# Design review: a minibinder against peptide deformylase

The target is peptide deformylase from Bacillota.

Target sequence: MAIQKIVMYPAEVLEKKCRPVVKFDRKLAKLLDDMYDTMIEYDGVGLAAPQIGIDERIAIVDIDNELGTIELINPQILKTSGEQNGPEGCLSFPDLFGEVTRPNYVKIEAYNRKGKKYTLEAEEFLARAILHEIDHLDGILFTTKVSRYLEEDELKGVEIE

Starting binder: SAADLSPGELRALRRSFRDRFSALSAKFAREGDLSRGDQDALQAEFAQFLRDQMEAGLNFRFF

Folding the sequences together gives this model.
Amino acid sequence: MAIQKIVMYPAEVLEKKCRPVVKFDRKLAKLLDDMYDTMIEYDGVGLAAPQIGIDERIAIVDIDNELGTIELINPQILKTSGEQNGPEGCLSFPDLFGEVTRPNYVKIEAYNRKGKKYTLEAEEFLARAILHEIDHLDGILFTTKVSRYLEEDELKGVEIE
Amino acid sequence: SAADLSPGELRALRRSFRDRFSALSAKFAREGDLSRGDQDALQAEFAQFLRDQMEAGLNFRFF
């Protein structure tokens, strides 16, 4: 198990649409294990593959509930409803928190590491985490959805020149 | 601090902060119903949460 380096904004891989996973093999399994160790090392509840420099449609979410680690491989959003506003941060944006409005409910389908399709319904914090990670797979960063930054009007070090 | 904790104690500490963040997120979901003063208080509560987790030796960024 190896801790991966987190890719920080700005980086091209964070803003591109990721490629589908086509092989469900031991390389994928090892990558998911390394992503889990990396997420835990940095106190995260989610991690997307572009955040470790890999442009594949792979993410994990674990909010320490009875579902354990959710593996989001080739995820598709089937339905959303409701609305929630709340704070988000991102491992690729140190020191940055902002309010983001998202659906309160999401239904997805995805694959696990064995290539088995599943569906999942989530609400509230779990839905927020899942939607945040799926956005990464589409090259969509939470900063594009922030309505108000928290803890000062902090945009330090976030300049593109 | 987190540096002095057993693995089980560290897991419990992380869970308590994760639960606190979840509760704050729920309050932010209803922020539009709050007075300006109550909105300011909620933002201060979030700032205190961030200070508390840093003092405990954690570094939550969540996503």

Every structure and binding effect described here is a computational prediction, not a measurement.

## 1. M54R

With M54R, in the binder's second helix, computed binding goes up. Met54 has no stable partner, whereas the arginine lies against target Glu152 and forms a salt bridge with it. That charge pairing probably explains the gain, although contacts also shift elsewhere. The substitution is kept.

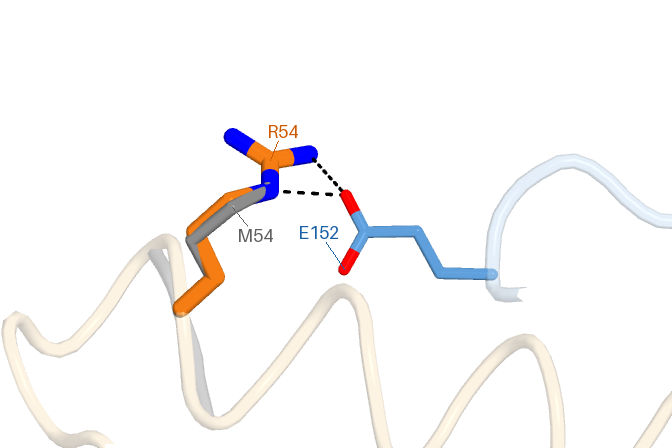
M54R beside target Glu152, with the old binder overlaid on the new pose, the old side chain gray, the new one orange and target residues blue. These views use one predicted model apiece and draw its polar contacts as dashes; the text goes by what most predictions agree on, which may be fewer bonds.

## 2. R14K and G32K

Together, R14K and G32K are predicted to be beneficial, and both carry forward. In the first helix, Lys14 preserves the arginine's packing and salt bridge with target Asp43. In the loop between the helices, Lys32 adds a salt bridge to target Glu83, where glycine had no lasting contact. This is a plausible source of the gain, but neither substitution is tested alone.

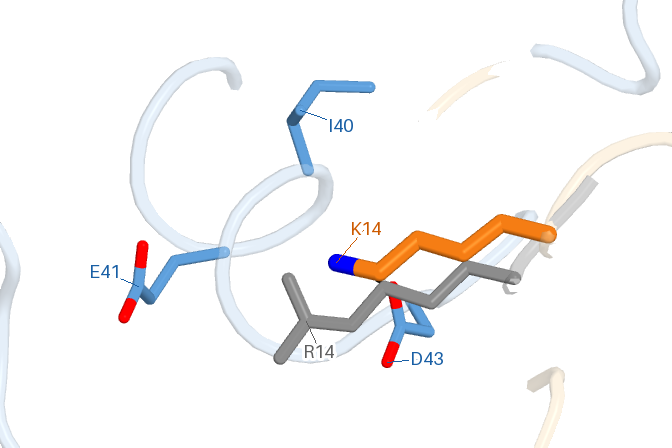
R14K with target Ile40, Glu41 and Asp43.

## 3. F21K

F21K sends computed binding sharply down and is discarded. From the first helix, Phe21 rests on target Pro87, Phe97 and Phe125. With lysine, the binder adopts a different pose, placing the side chain against target Pro94 and Asp95 and in a salt bridge with Glu152. The original hydrophobic patch seems poorly suited to a charge.

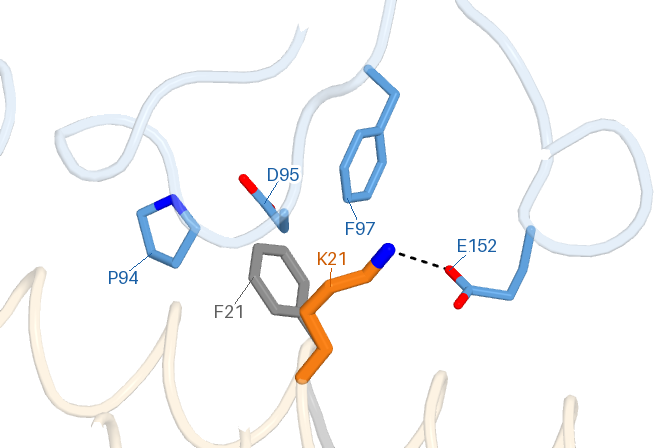
F21K with target Pro94, Asp95, Phe97 and Glu152, the old binder overlaid on the new pose.

## 4. E31I and Q43Y

Computed binding goes up when E31I and Q43Y are combined, and both are retained. In the connecting loop, Ile31 trades a hydrogen bond to target Asn85 for packing and removes a negative charge near target Glu99. In the second helix, Tyr43 gives up glutamine's hydrogen bond to target Arg148, forms one to Glu99, and lies against Glu99, Arg148 and Leu150. Reduced repulsion, broader packing or both may be responsible.

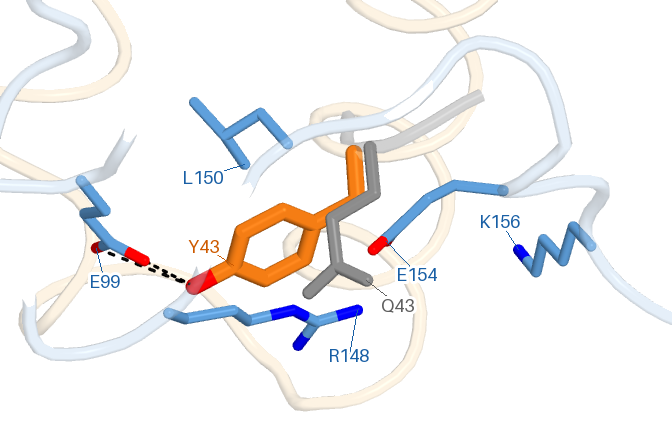
Q43Y with target Glu99, Arg148 and Leu150.

## 5. D40A and Y43R

The pair D40A and Y43R is predicted to be strongly deleterious, so neither is kept. In the second helix, Asp40 only grazes target Lys156, and alanine has no consistent contact. Arg43 forms a salt bridge with target Glu99, but loses the packing on Leu150 and brings positive charge close to Arg148. This step alone cannot apportion the loss.

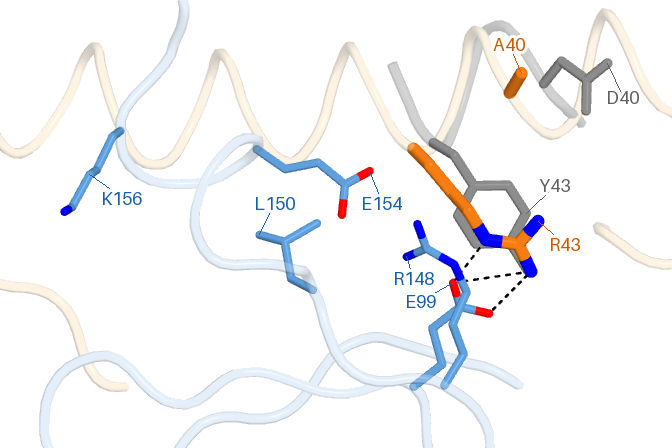
Y43R and D40A with target Glu99, Arg148, Leu150 and Lys156.

## 6. I31Y

With I31Y, computed binding falls far below that of the best design so far. Isoleucine sits against target Asn85, which tyrosine hardly reaches, and the backbone hydrogen bond between binder Ala29 and target Asn85 disappears. The bulky ring may keep this loop from settling on the target's strand. Ile31 stays.

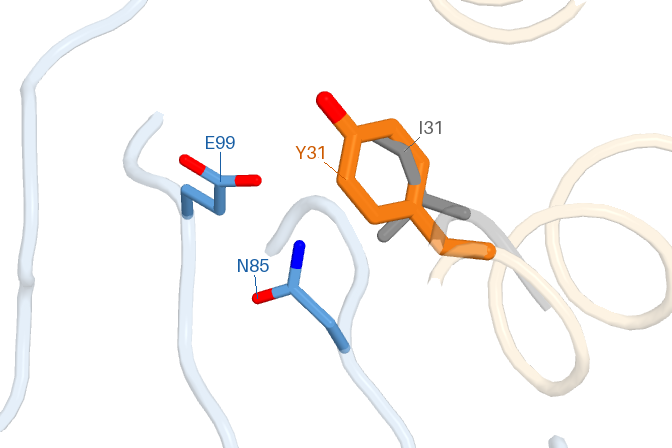
I31Y with target Asn85 and Glu99.

## 7. F60G

F60G, in the binder's C-terminal tail, is predicted to be deleterious and is dropped. Phe60 packs against target Asp43, while glycine merely brushes Tyr42 and Asp43. Binder Lys14 also loses its packing there. Removing the side chain probably costs contact surface and may loosen the tail.

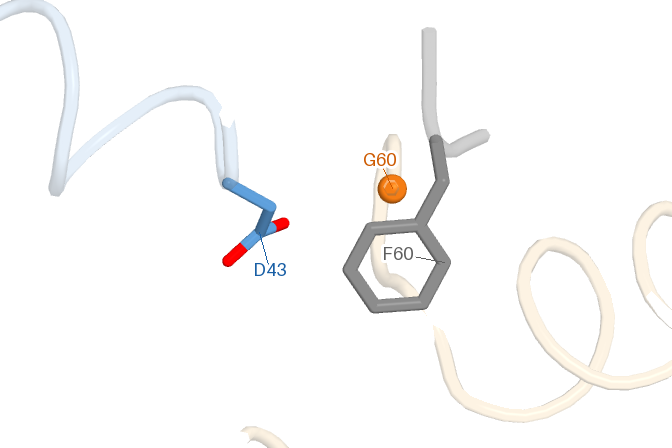
F60G with target Asp43.

## 8. R61L

Computed binding goes down steeply with R61L. In the tail, Arg61 lies against target Cys90, Leu91, Asp95 and Phe97, hydrogen-bonds to the Phe93 backbone and forms a salt bridge with Asp95. Leucine loses all of this and only skims target Asp43. The site appears to need arginine's reach and charged tip, and Arg61 remains.

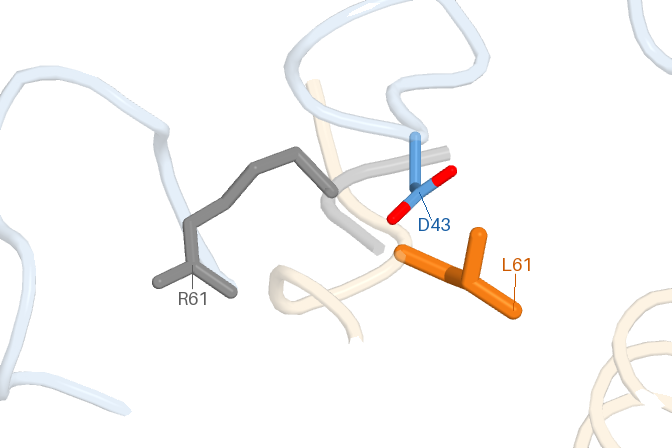
R61L with target Asp43, the old binder overlaid on the new pose.

## 9. F60D

F60D lowers computed binding and is not adopted. The tail residue leaves target Asp43 and rests on target Phe97 instead. Repulsion between the carboxylates could explain the move, and the short aspartate offers less packing surface than phenylalanine.

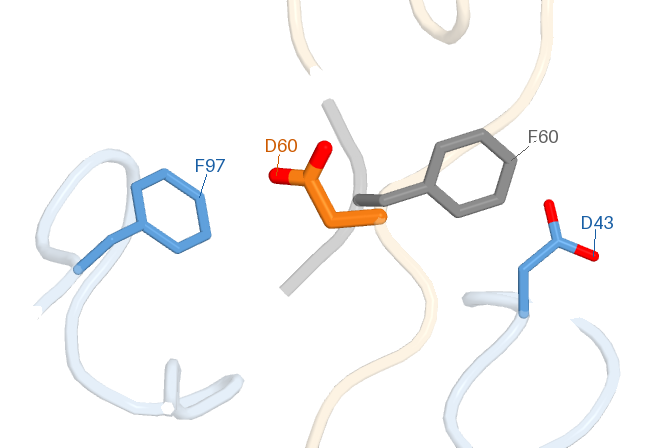
F60D with target Asp43 and Phe97.

## 10. Y43R

On its own, Y43R is predicted to be strongly deleterious, so a large loss does not require D40A. Binder Arg43 again pairs with target Glu99 while sitting near the like charge of Arg148, and tyrosine's packing on Arg148 and Leu150 is gone. A neutral ring seems to suit this mixed-charge surface better. Tyr43 is retained.

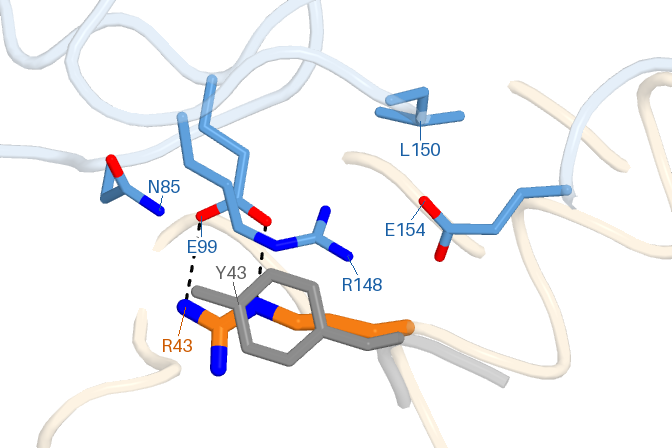
Y43R with target Glu99, Arg148 and Leu150.

## 11. R61E

Reversing the tail's charge with R61E drives computed binding far down. Glutamate keeps only the packing on target Leu91, losing the salt bridge to Asp95 and the hydrogen bond to the Phe93 backbone. Like leucine, it lacks a positive, hydrogen-bond-donating tip, which may explain both losses. Arg61 stays.

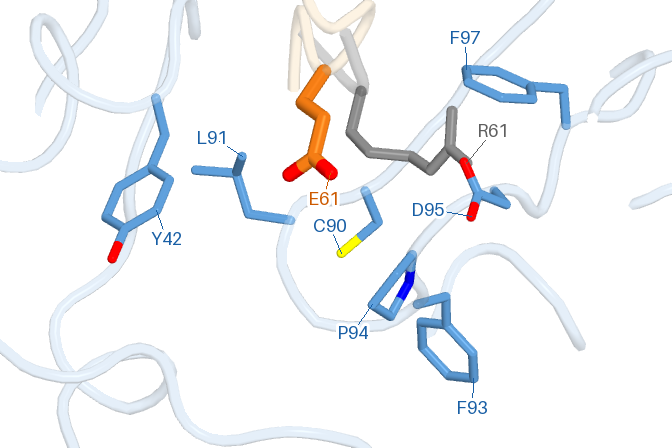
R61E with target Cys90, Leu91, Phe93, Asp95 and Phe97.

## 12. A29T

A29T, at the end of the first helix, is predicted to be neutral and is not carried forward. Threonine adds packing on target Gln84 and preserves the backbone hydrogen bond with Asn85. The main chain may matter more here than the choice between these small side chains.

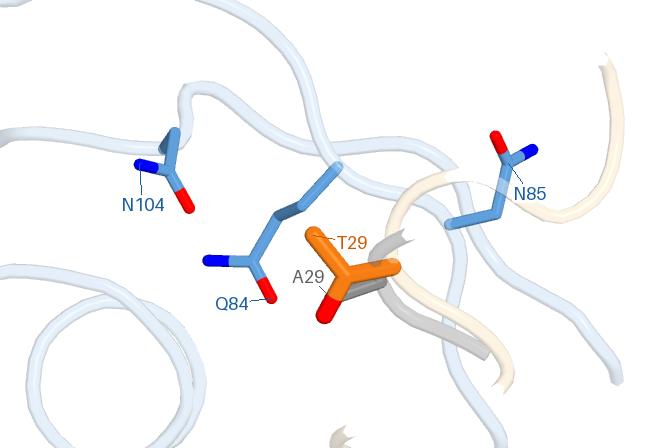
A29T with target Gln84, Asn85 and Asn104.

## 13. K14N and L50R

Computed binding goes down with K14N and L50R, and both are set aside. Binder Asn14 still touches target Asp43, but a hydrogen bond replaces the salt bridge. In the second helix, Arg50 stays on target Phe97, exchanges packing on Glu151 for Glu152, and hydrogen-bonds to the Asp95 and Leu150 backbones. Either the lost ion pair or a charge in place of hydrophobic leucine could be the cause.

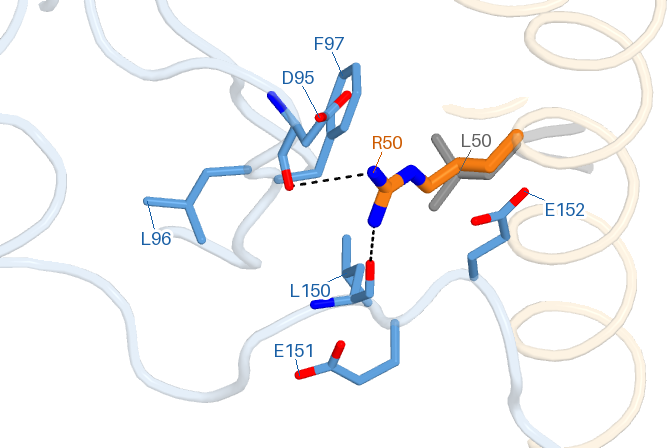
L50R with target Asp95, Phe97, Leu150, Glu151 and Glu152.

## 14. F60M

F60M is predicted to be beneficial and joins the best design so far. Methionine rests on target Asp43 just as phenylalanine does, while binder Phe62 loses its packing on target Val45. These contacts do not explain the gain, though a flexible nonpolar side chain may fit more easily.

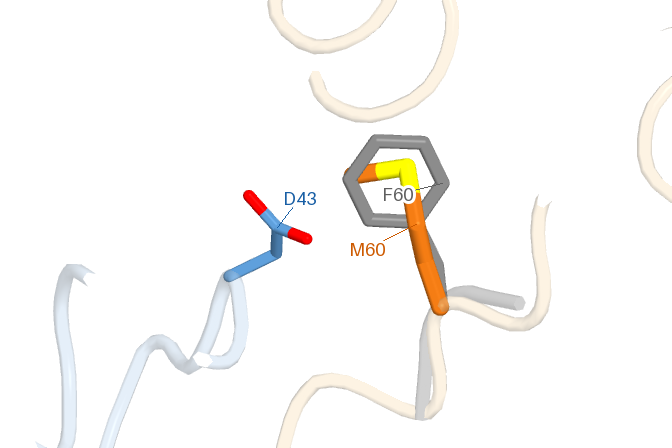
F60M with target Asp43.

## 15. S22I

S22I raises computed binding and is kept. In the first helix, serine scarcely meets target Phe125, whereas isoleucine packs against it, probably extending the hydrophobic contact made by binder Phe21. In the tail, Arg61 also gains packing on target Gly89 and a backbone hydrogen bond with Cys90.

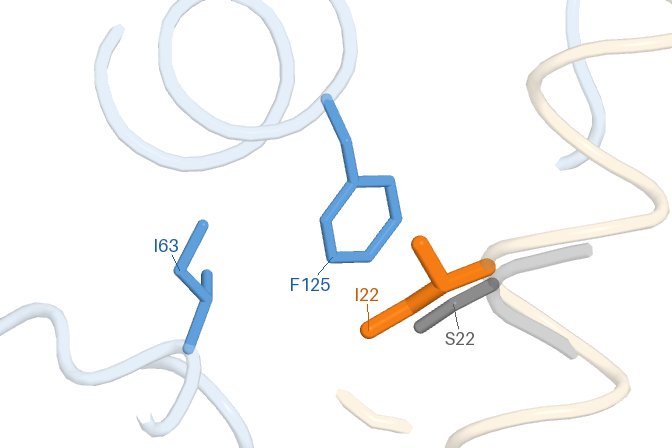
S22I with target Ile63 and Phe125.

## 16. F62V

The tail substitution F62V is predicted to be deleterious. Phe62 lies on target Phe97 and makes backbone hydrogen bonds with Val45 and Gly46. Valine packs on Val45 instead and loses the bond to Gly46, while binder Arg61 loses its backbone bond with target Cys90. The ring may hold the tail in register, and Phe62 stays.

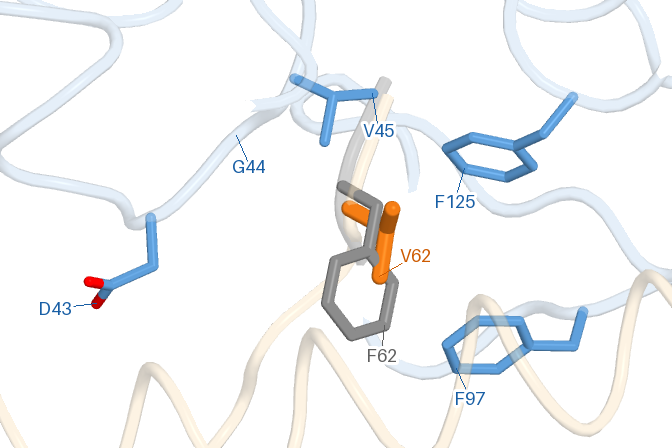
F62V with target Gly44, Val45 and Phe97.

## 17. M60K

M60K brings computed binding down, so Met60 remains. Lysine keeps the packing on target Asp43 and adds a salt bridge to it, but binder Arg61 again loses its backbone bond with target Cys90. The new ion pair may not repay the cost of desolvating the charges or disturbing the tail.

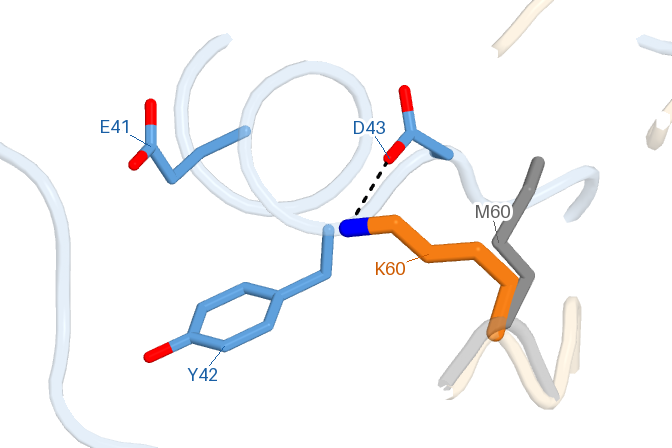
M60K with target Glu41, Tyr42 and Asp43.

## 18. A44M

Computed binding is essentially unchanged by A44M, which is not adopted. In the second helix, alanine makes only glancing contact with target Glu154, while methionine packs against it. Nonpolar contact with this charged side chain apparently adds little.

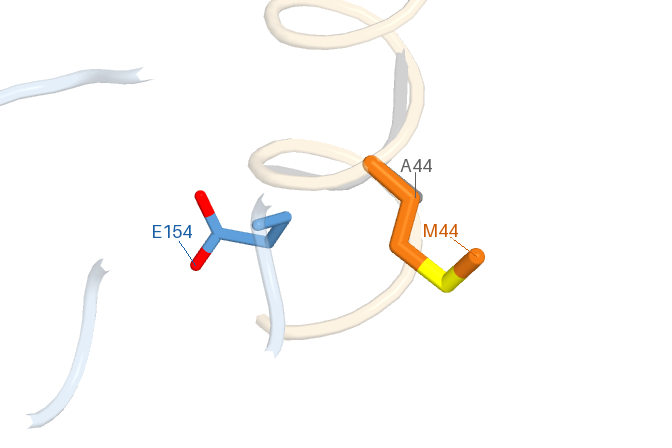
A44M with target Glu154.

## The final design

The best design overall comes from step 15 and carries R14K, S22I, E31I, G32K, Q43Y, M54R and F60M. Its computed binding is far above that of the start, and its interface is predicted with confidence.

Final binder: SAADLSPGELRALKRSFRDRFIALSAKFARIKDLSRGDQDALYAEFAQFLRDQREAGLNMRFF

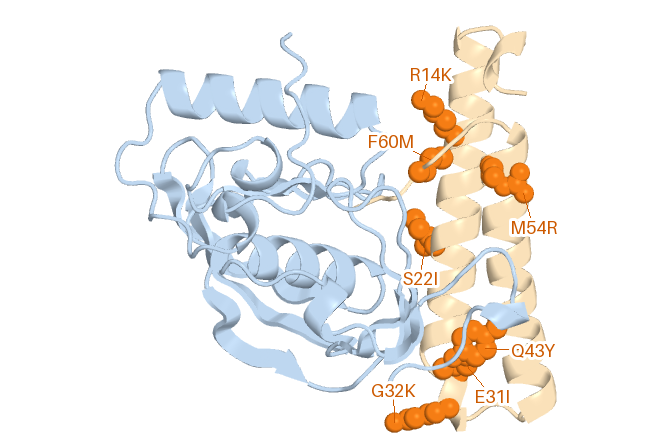
The final complex, with the target pale blue, the binder pale orange and side chains that differ from the start as orange spheres.

## What this target wants from a binder

The predictions favor hydrophobic side chains over target Pro87, Phe97 and Phe125. Binder Phe21 is central, Ile22 adds to it, and Phe28, Phe46 and Leu50 share that surface.

In the tail, they favor arginine at 61, an aromatic ring at 62 and a nonpolar residue at 60, with methionine ahead of phenylalanine. Binder Phe63 packs extensively, including on target Val45, Phe125 and His132, but is never varied.

Around this core, the favored design pairs binder Lys14, Lys32 and Arg54 with target Asp43, Glu83 and Glu152, respectively, though only Arg54 is tested alone. It places neutral Ile31 on target Asn85 and neutral Tyr43 against target Glu99 and Arg148.

The predictions disfavor lysine at binder position 21, tyrosine at 31, arginine at 43, glycine or a charge at 60, leucine or glutamate at 61, and valine at 62. A new salt bridge does not ensure better computed binding, particularly when packing or backbone hydrogen bonds are lost with it.